Interviewer: The target is the archaeal large ribosomal subunit protein eL19: MMSLKAQRRMAAEILKCGENRVYFDPYLIEEIKMAITRDDIRSLIKDGLIKKNYKKGISNYRKNLRHQRKKRGLARGLGKRKGKRTARTPKKEAWMKRIRAQRRELKKLRDRKQITIANYRKLYKNAKGGMFNSVAQMNRYIKEKGLLKRGR

The starting binder is a nanobody, numbered sequentially along its chain: QVQLQESGGGLVQAGGSLTLSCAVSGLTSRNYAVGWFRQAPGKEREFVAAISLRFGLTYYTDSVKGRFTISRDNAKNTVFLQMNSLKPEDTAVYYCAAARLGLRRFIDDPDNADYWGQGTQVTVSS

In silico complex, binder last:
């Protein structure tokens, strides 16, 4: 008994689709087994006796729900963090975020004339050297060292 | 337009033979099944035999296996039913019918035939 593997392969090639999308009418199975040449398959396709099924769509529902939850800050617990911290956020990228936030705050303080230009330069170098882990820590240091200008 | 023309019917003694012919015109491809149905008085139309024009695949109802032979001449677009060892219960009007390929569909339900001939009477005397 001949299988339909060859016929399905030929039909998929002619229809330019995956083999799983090739439809054989159950009533035609015995006749399709007799189809030996590509011309036989082309003729059956031309007459609508072999056809391709439409592609199944993939639902966006779960994707959209997950997107909305992440916008709200949800689904970020330890159980959803399956990789190492450095695989999810590279060390260099994490460093750049921290340093950029500190530099933005220093520029703000300079532009508002709340620190001197000389102190701005010193703090900028100290931030680059890793002296501060956060903007909050940097601001505490500035306050503790009395670097803020009075009444500015 | 597809047209079917039967010939070859008549009166024959039990045990005798007849050959029915069905001339088919107007086909646009060989992707058709052609076959024979019969209807005895007071009975429903029943399948007798069919052949695939493209592939030559044949089917017969059980009561005629070994006695009837269906064949085709694609050059003349003609299908033949050779009926041997005829019995009185073979008496019927024999109809040629055609459908797009799907021989099994044709066998399962006569209403699946797309085209019908006019019928030819076969009478088998005892």
């Amino acid at each position: 008994m001949m299988s339909l593997k060859a016929q399905r392969r030929m039909a998929a090639e002619i229809l330019k689709c995956g083999e799983n999308r090739v439809y054989f009418d159950p009533y035609l199975i015995e006749e399709i087994k007799m189809a030996i040449t590509r011309d036989d398959i082309r003729s059956l396709i031309k007459d609508g006796l072999i056809k391709k099924n439409y592609k199944k769509g993939i639902s966006n529902y779960r994707k959209n729900l997950r997107h909305q939850r992440k916008k709200r800050g949800l689904a970020r617990g330890l159980g959803k963090r399956k990789g190492k911290r450095t695989a999810r956020t590279p060390k260099k990228e994490a460093w750049m975020k921290r340093i950029r936030a500190q530099r933005r705050e220093l520029k703000k303080l300079r532009d508002r004339k709340q620190i001197t230009i000389a102190n701005y330069r010193k703090l900028y170098k100290n931030a680059k050297g890793g002296m501060f882990n956060s903007v909050a820590q940097m601001n505490r240091y500035i306050k503790e060292k009395g670097l803020l200008k009075r009444g500015r | 337009q597809v047209q079917l023309q039967e010939s070859g019917g008549g009166l024959v003694q039990a045990g005798g033979s007849l050959t029915l012919s069905c001339a088919v015109s107007g086909l646009t491809s060989r992707n058709y099944a052609v076959g024979w149905f019969r209807q005895a008085p007071g009975k429903e139309r029943e399948f007798v035999a069919a052949i695939s024009l493209r592939f030559g695949l044949t089917y017969y109802t059980d009561s005629v296996k070994g006695r009837f032979t269906i064949s085709r001449d694609n050059a003349k677009n003609t299908v033949f039913l050779q009926m041997n060892s005829l019995k009185p219960e073979d008496t019927a009007v024999y109809y040629c019918a055609a459908a797009r390929l799907g021989l099994r569909r044709f066998i399962d339900d006569p209403d699946n035939a797309d085209y019908w001939g006019q019928g030819t009477q076969v009478t088998v005397s005892s």

What does the site look like?

Designer: It is largely helical, mixing acidic residues (Asp25, Glu30, Glu31, Asp40, Asp47) with Ser43 and hydrophobic ones (Tyr27, Leu28, Met34, Ala35, Leu44, Leu49). The nanobody reaches it with all three CDR loops. The structures are models, and every effect on binding is a computed estimate, untested by experiment. Each trial is compared with the reference, the best design so far.

Interviewer: The first trial changes the binder's Ser29 to Ala, Phe55 to Val, Leu103 to Ile and Arg105 to Lys. What happens?

Designer: Predicted binding is greatly reduced. In the reference, Ser29 hydrogen-bonds to the target's Asp47, Phe55 rests against its Glu31, Met34, Ala35, Asp40 and Leu44, and Leu103 makes a backbone hydrogen bond to its Glu31. Arg105 forms a salt bridge with target Asp25 and leans on Tyr27. Losing a hydroxyl and a broad ring could both matter, but the variant has no reliable placement to show which.

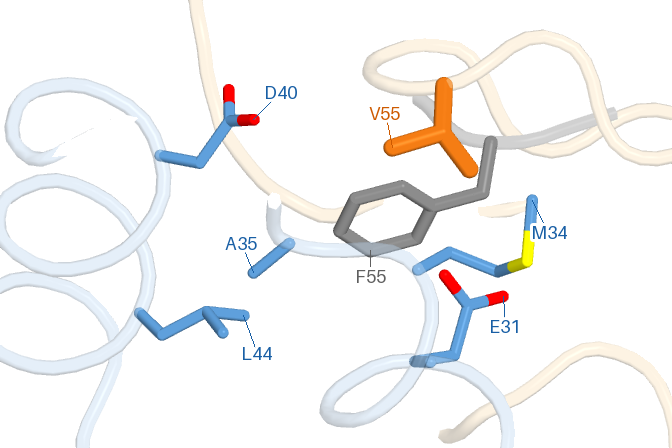
Phe55 to Val beside target Glu31, Met34, Ala35, Asp40 and Leu44, with the old side chain gray, the new one orange and target residues blue. Here and below, any dashes link polar atoms that lie close in one sampled model; the text follows the consensus of the predictions, so the two can differ.

Interviewer: What about Tyr59 to Phe with Gly102 to Glu?

Designer: That is expected to be a weaker binder. Tyr59 only grazes the target's Glu30, and Gly102 sits at the edge of its Tyr27, Leu28 and Glu31. A glutamate would add bulk and negative charge near an acid, though the new pose is too uncertain to confirm that explanation.

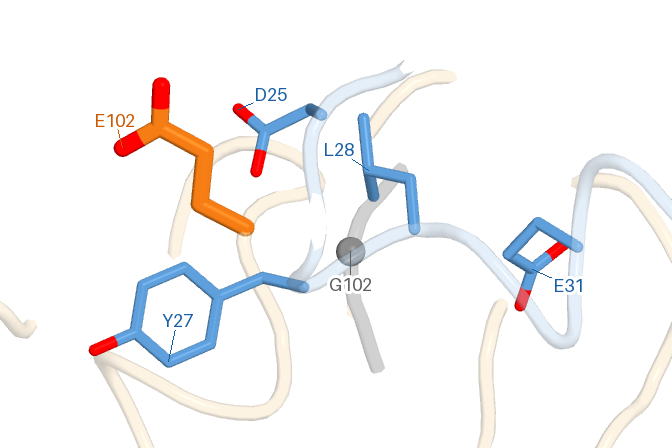
Gly102 to Glu with target Asp25, Tyr27, Leu28 and Glu31.

Interviewer: And Ser29 to Asp with Phe55 to Trp?

Designer: The pair is expected to reduce affinity. Aspartate would replace a hydrogen-bond donor to target Asp47 with a like charge, and tryptophan may not fit where phenylalanine does. Without a dependable pose, either remains possible.

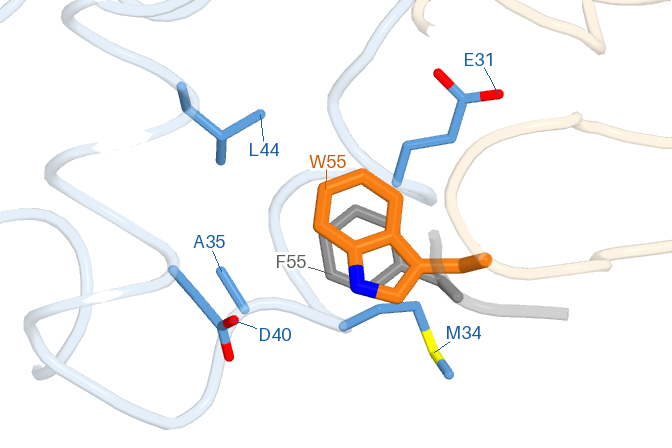
Phe55 to Trp with target Glu31, Met34, Ala35, Asp40 and Leu44.

Interviewer: What does Ser52 to Phe do, in CDR2?

Designer: It is predicted to bind better and becomes the reference. Serine hardly reaches the target's Glu31, whereas the ring packs against it, plausibly covering the nonpolar stem of that side chain. Elsewhere, the binder's Arg100 gains contact with target Asp47, while its Leu101 loses packing against Leu28 and Glu31.

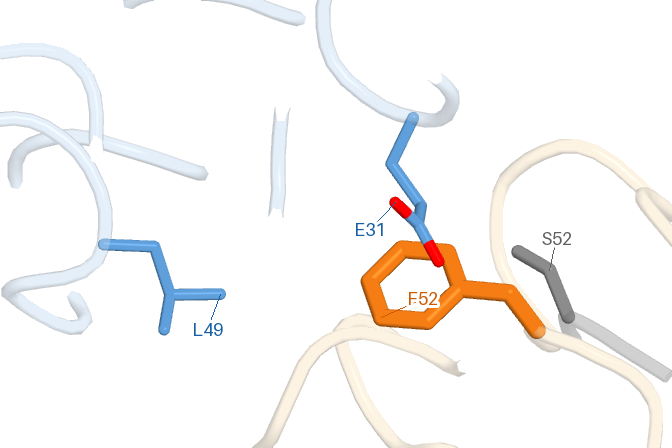
Ser52 to Phe with target Glu31 and Leu49.

Interviewer: In CDR3, how about Arg104 to Lys, Ile107 to Tyr, Asp109 to Phe and Ala113 to Leu?

Designer: Predicted binding is improved, and all four carry forward. Lys104 lies against the target's Tyr27, as arginine did. Asp109 had no lasting contact, but Phe109 packs against that same tyrosine. Positions 107 and 113 make no consistent contact before or after. Trading an acid for an aromatic contact suits this surface, but the gain belongs to the group.

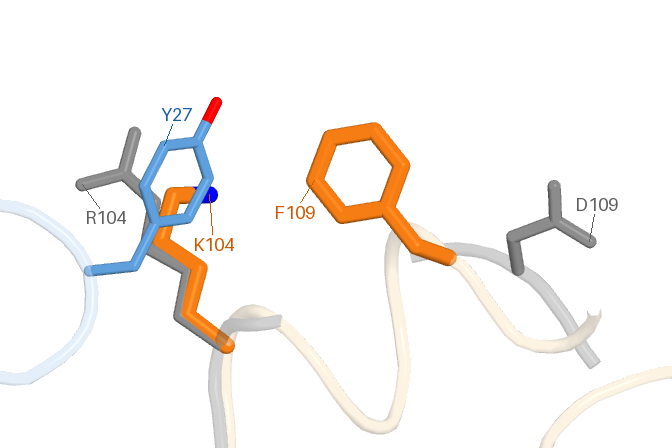
Arg104 to Lys and Asp109 to Phe with target Tyr27.

Interviewer: Next are Phe55 to Ile, Gly102 to Asn, Leu103 to His and Arg105 to His.

Designer: This variant is expected to be a much weaker binder, and its placement is unresolved. Isoleucine lacks the flat face that Phe55 lays on the target, and a short, mostly neutral histidine is a poor substitute for Arg105 at target Asp25. The other two substitutions might disturb the loop's backbone bond to target Glu31.

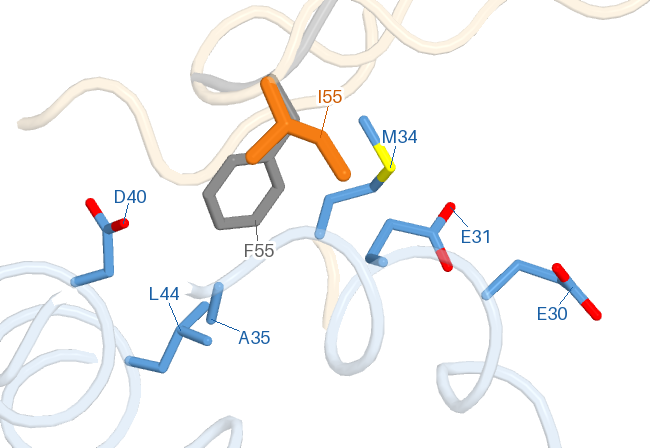
Phe55 to Ile, overlaid on the earlier design's pose, with target Glu30, Glu31, Met34, Ala35, Asp40 and Leu44.

Interviewer: What follows from Phe52 to Asp, Leu57 to Ile, Arg100 to Lys and Phe109 to Ala?

Designer: It is predicted to bind worse. Asp52 puts a negative charge beside the target's Glu31, where the ring had packed. Lys100 lacks the salt bridge that Arg100 makes with target Asp47 in the reference, and Ala109 scarcely reaches Tyr27. Ile57 exchanges target Glu30 for Met34 while keeping Glu31, and the binder's Leu101 regains Glu31. The repulsion and lost contacts probably outweigh those additions.

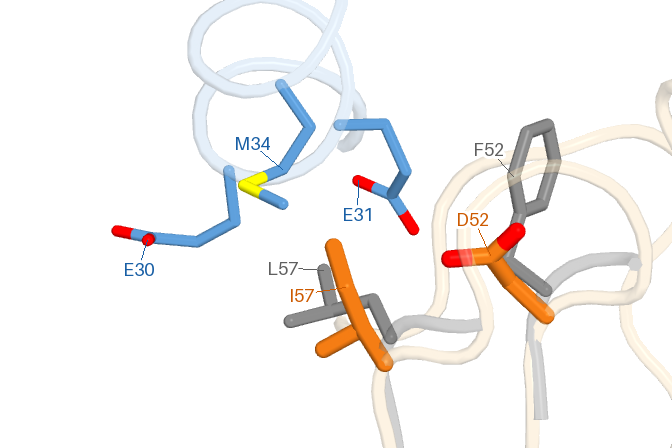
Leu57 to Ile and Phe52 to Asp with target Glu30, Glu31 and Met34.

Interviewer: And Asn31 to Leu, in CDR1?

Designer: That alone is expected to reduce affinity sharply. The binder's asparagine hydrogen-bonds to target Ser43, including its backbone, and to Asp47, while nestling against Asp47 and Leu49. Leucine is similar in size but has no polar group. No trustworthy pose emerges, and the missing hydrogen bonds are the likely reason.

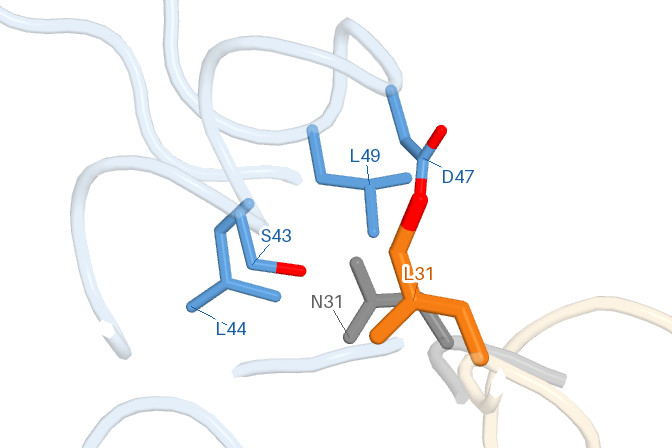
Asn31 to Leu with target Ser43, Leu44, Asp47 and Leu49.

Interviewer: Take Ser29 to Asn, Phe55 to Leu, Leu57 to Phe and Arg105 to Phe.

Designer: Predicted binding is heavily reduced, with no settled pose. Phe105 cannot form a salt bridge with target Asp25, and Asn29 may not reproduce serine's bond to Asp47. Moving the ring from binder position 55 to 57, where leucine contacts target Glu30 and Glu31, does not rescue the combination.

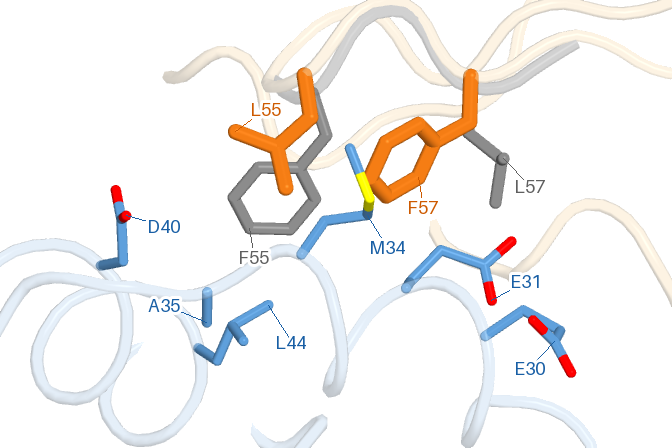
Phe55 to Leu and Leu57 to Phe, overlaid on the earlier design's pose, with target Glu30, Glu31, Met34, Ala35, Asp40 and Leu44.

Interviewer: How do Asn31 to Ser, Phe55 to Gln, Leu101 to Ile and Phe109 to Leu fare?

Designer: Together they are predicted to bind far worse. Serine may be too short to replace Asn31's hydrogen bonds, and rings disappear from beside the target's Met34 and Tyr27. Leu101 only brushes target Leu49, so has less to lose. The new contacts cannot be read reliably.

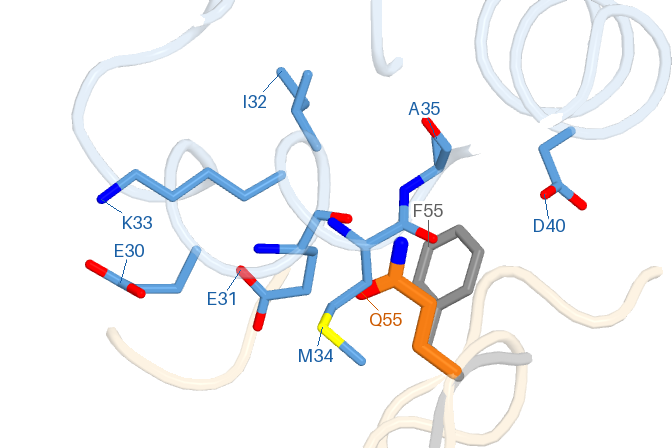
Phe55 to Gln, overlaid on the earlier design's pose, with target Glu30 through Ala35 and Asp40.

Interviewer: What about Asn31 to Val, Arg54 to Tyr, Arg105 to Ser and Asp108 to Val?

Designer: A much weaker binder is expected, again of uncertain placement. In the reference, Arg54 pairs with the target's Asp40 and hydrogen-bonds to its Ser43, while Asp108 just skims Tyr27. This set removes the charges facing target Asp40 and Asp25, along with Asn31's amide, so several polar anchors probably go at once.

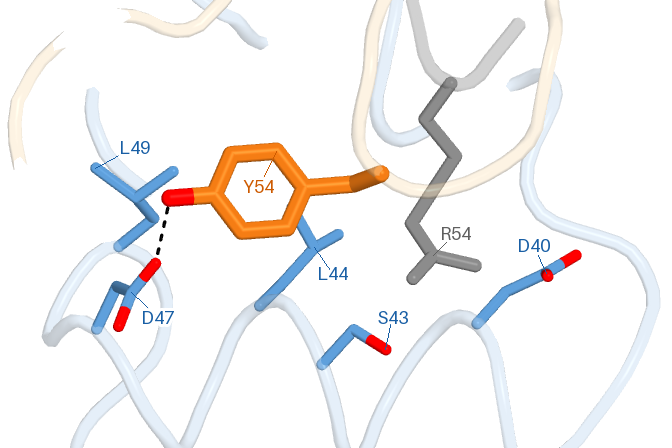
Arg54 to Tyr with target Asp40, Ser43, Leu44, Asp47 and Leu49.

Interviewer: Then Phe52 to Tyr, Phe55 to Asp, Gly102 to Tyr and Arg105 to Gly?

Designer: They are expected to reduce affinity severely. Asp55 would put an acid between the target's Glu31 and Asp40, Gly105 has no side chain for Asp25 or Tyr27, and Tyr102 might crowd the interface. With no credible pose and so much changed, we learn little about Tyr52.

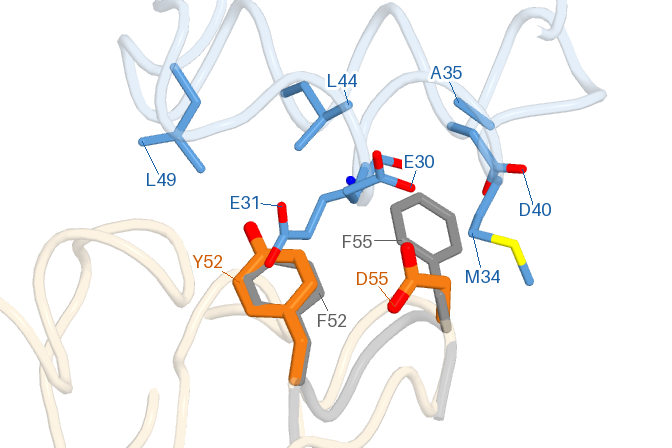
Phe55 to Asp and Phe52 to Tyr, overlaid on the earlier design's pose, with target Glu30, Glu31, Met34, Ala35, Asp40, Leu44 and Leu49.

Interviewer: What does Asn112 to Gly do?

Designer: Predicted binding is essentially unchanged. Neither residue holds a contact with the target at this CDR3 position, and the reference keeps asparagine.

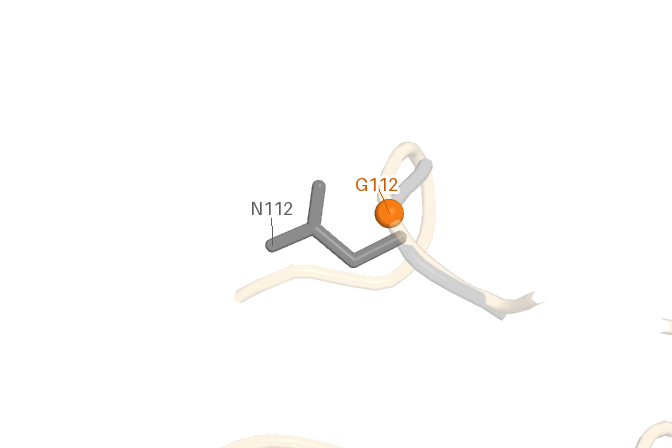
Asn112 to Gly, with no target residue near enough to draw.

Interviewer: And Phe52 to Ser?

Designer: The reversal is predicted to bind much worse. Serine gives up the packing against target Glu31, and the binder's Arg105 comes off Tyr27. Gly102 gains a backbone hydrogen bond to Glu31 and Asp108 gains packing against Tyr27, but these apparently do not compensate. This isolates the value of Phe52 in the current reference.

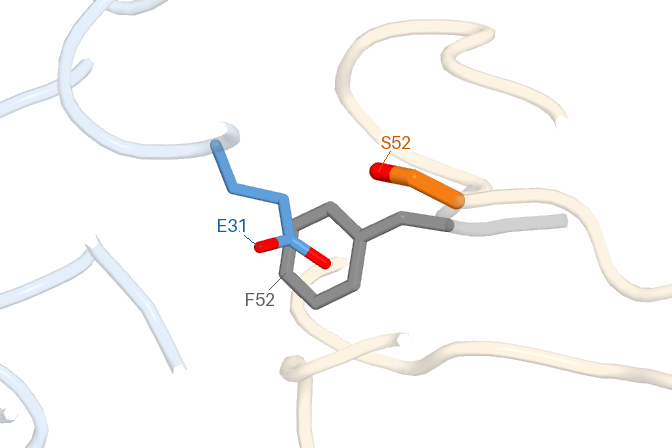
Phe52 to Ser with target Glu31.

Interviewer: How about Leu103 to Lys with Lys104 to Phe?

Designer: Predicted binding is strongly reduced. Leu103 bonds to target Glu31 through its backbone, and Lys104 lies against Tyr27. Both contacts could in principle survive, so they do not explain the loss, and the variant's pose is too doubtful to say more.

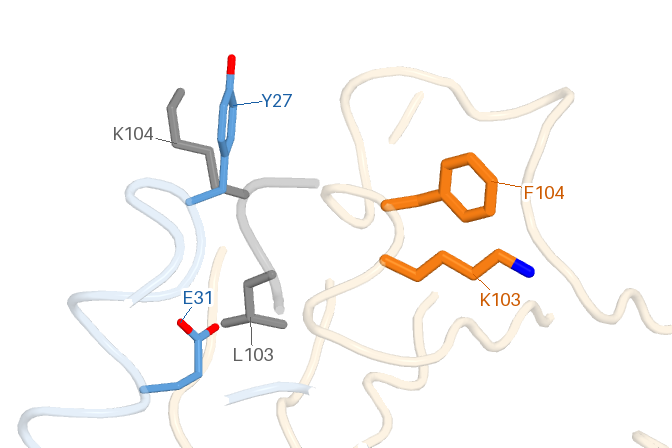
Leu103 to Lys and Lys104 to Phe, overlaid on the earlier design's pose, with target Tyr27 and Glu31.

Interviewer: And Ala99 to Gly with Asp108 to Glu?

Designer: The pair is expected to enhance affinity, and both are kept. Position 99 has no stable target contact either way, and Glu108 merely grazes the target's Tyr27, as aspartate did. The contacts leave this gain unexplained.

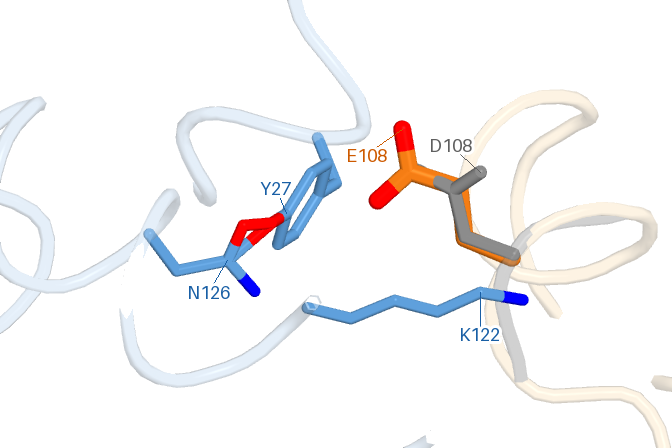
Asp108 to Glu, with the old binder overlaid on the new pose, alongside target Tyr27, Lys122 and Asn126.

Interviewer: Which design is best overall?

Designer: That one, which is predicted to bind far better than the start and has a confidently modeled interface. It carries Ser52 to Phe, Ala99 to Gly, Arg104 to Lys, Ile107 to Tyr, Asp108 to Glu, Asp109 to Phe and Ala113 to Leu.

Its sequence is: QVQLQESGGGLVQAGGSLTLSCAVSGLTSRNYAVGWFRQAPGKEREFVAAIFLRFGLTYYTDSVKGRFTISRDNAKNTVFLQMNSLKPEDTAVYYCAAGRLGLKRFYEFPDNLDYWGQGTQVTVSS

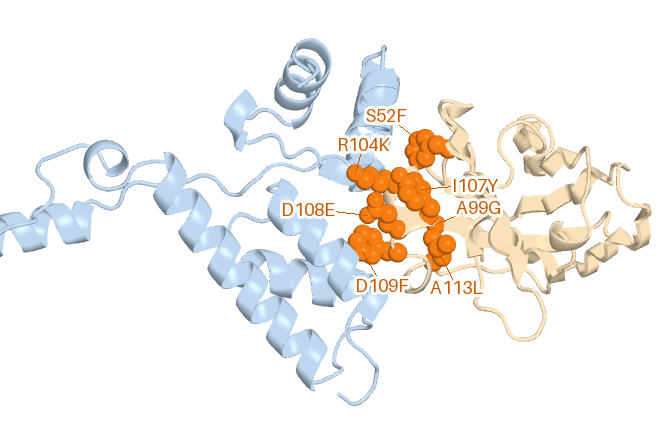
The whole final complex, with the target pale blue, the binder pale orange and side chains that differ from the start as orange spheres.

Interviewer: So what does this target want from a binder?

Designer: The predictions favor hydrogen-bond donors and positive charges facing its acids. The binder's Asn31 bonds to target Ser43 and Asp47, with Ser29 also reaching Asp47. Arginines at binder positions 54, 100 and 105 pair with target Asp40, Asp47 and Asp25, respectively.

They also favor aromatic packing: Phe52 on target Glu31, Phe55 across the patch around Met34 and Ala35, and Phe109 joining Lys104 and Arg105 on target Tyr27. Leu57 covers target Glu30 and Glu31, and Leu103's backbone bonds to Glu31.

The predicted case is clearest for Asn31 and Phe52, each changed alone. Every variant replacing Phe55, Gly102 or Arg105 is also predicted to bind worse, though always with other substitutions present. The models argue against placing acids directly beside the target's acids, shrinking the packed rings, or swapping hydrogen-bonding side chains for purely hydrophobic ones.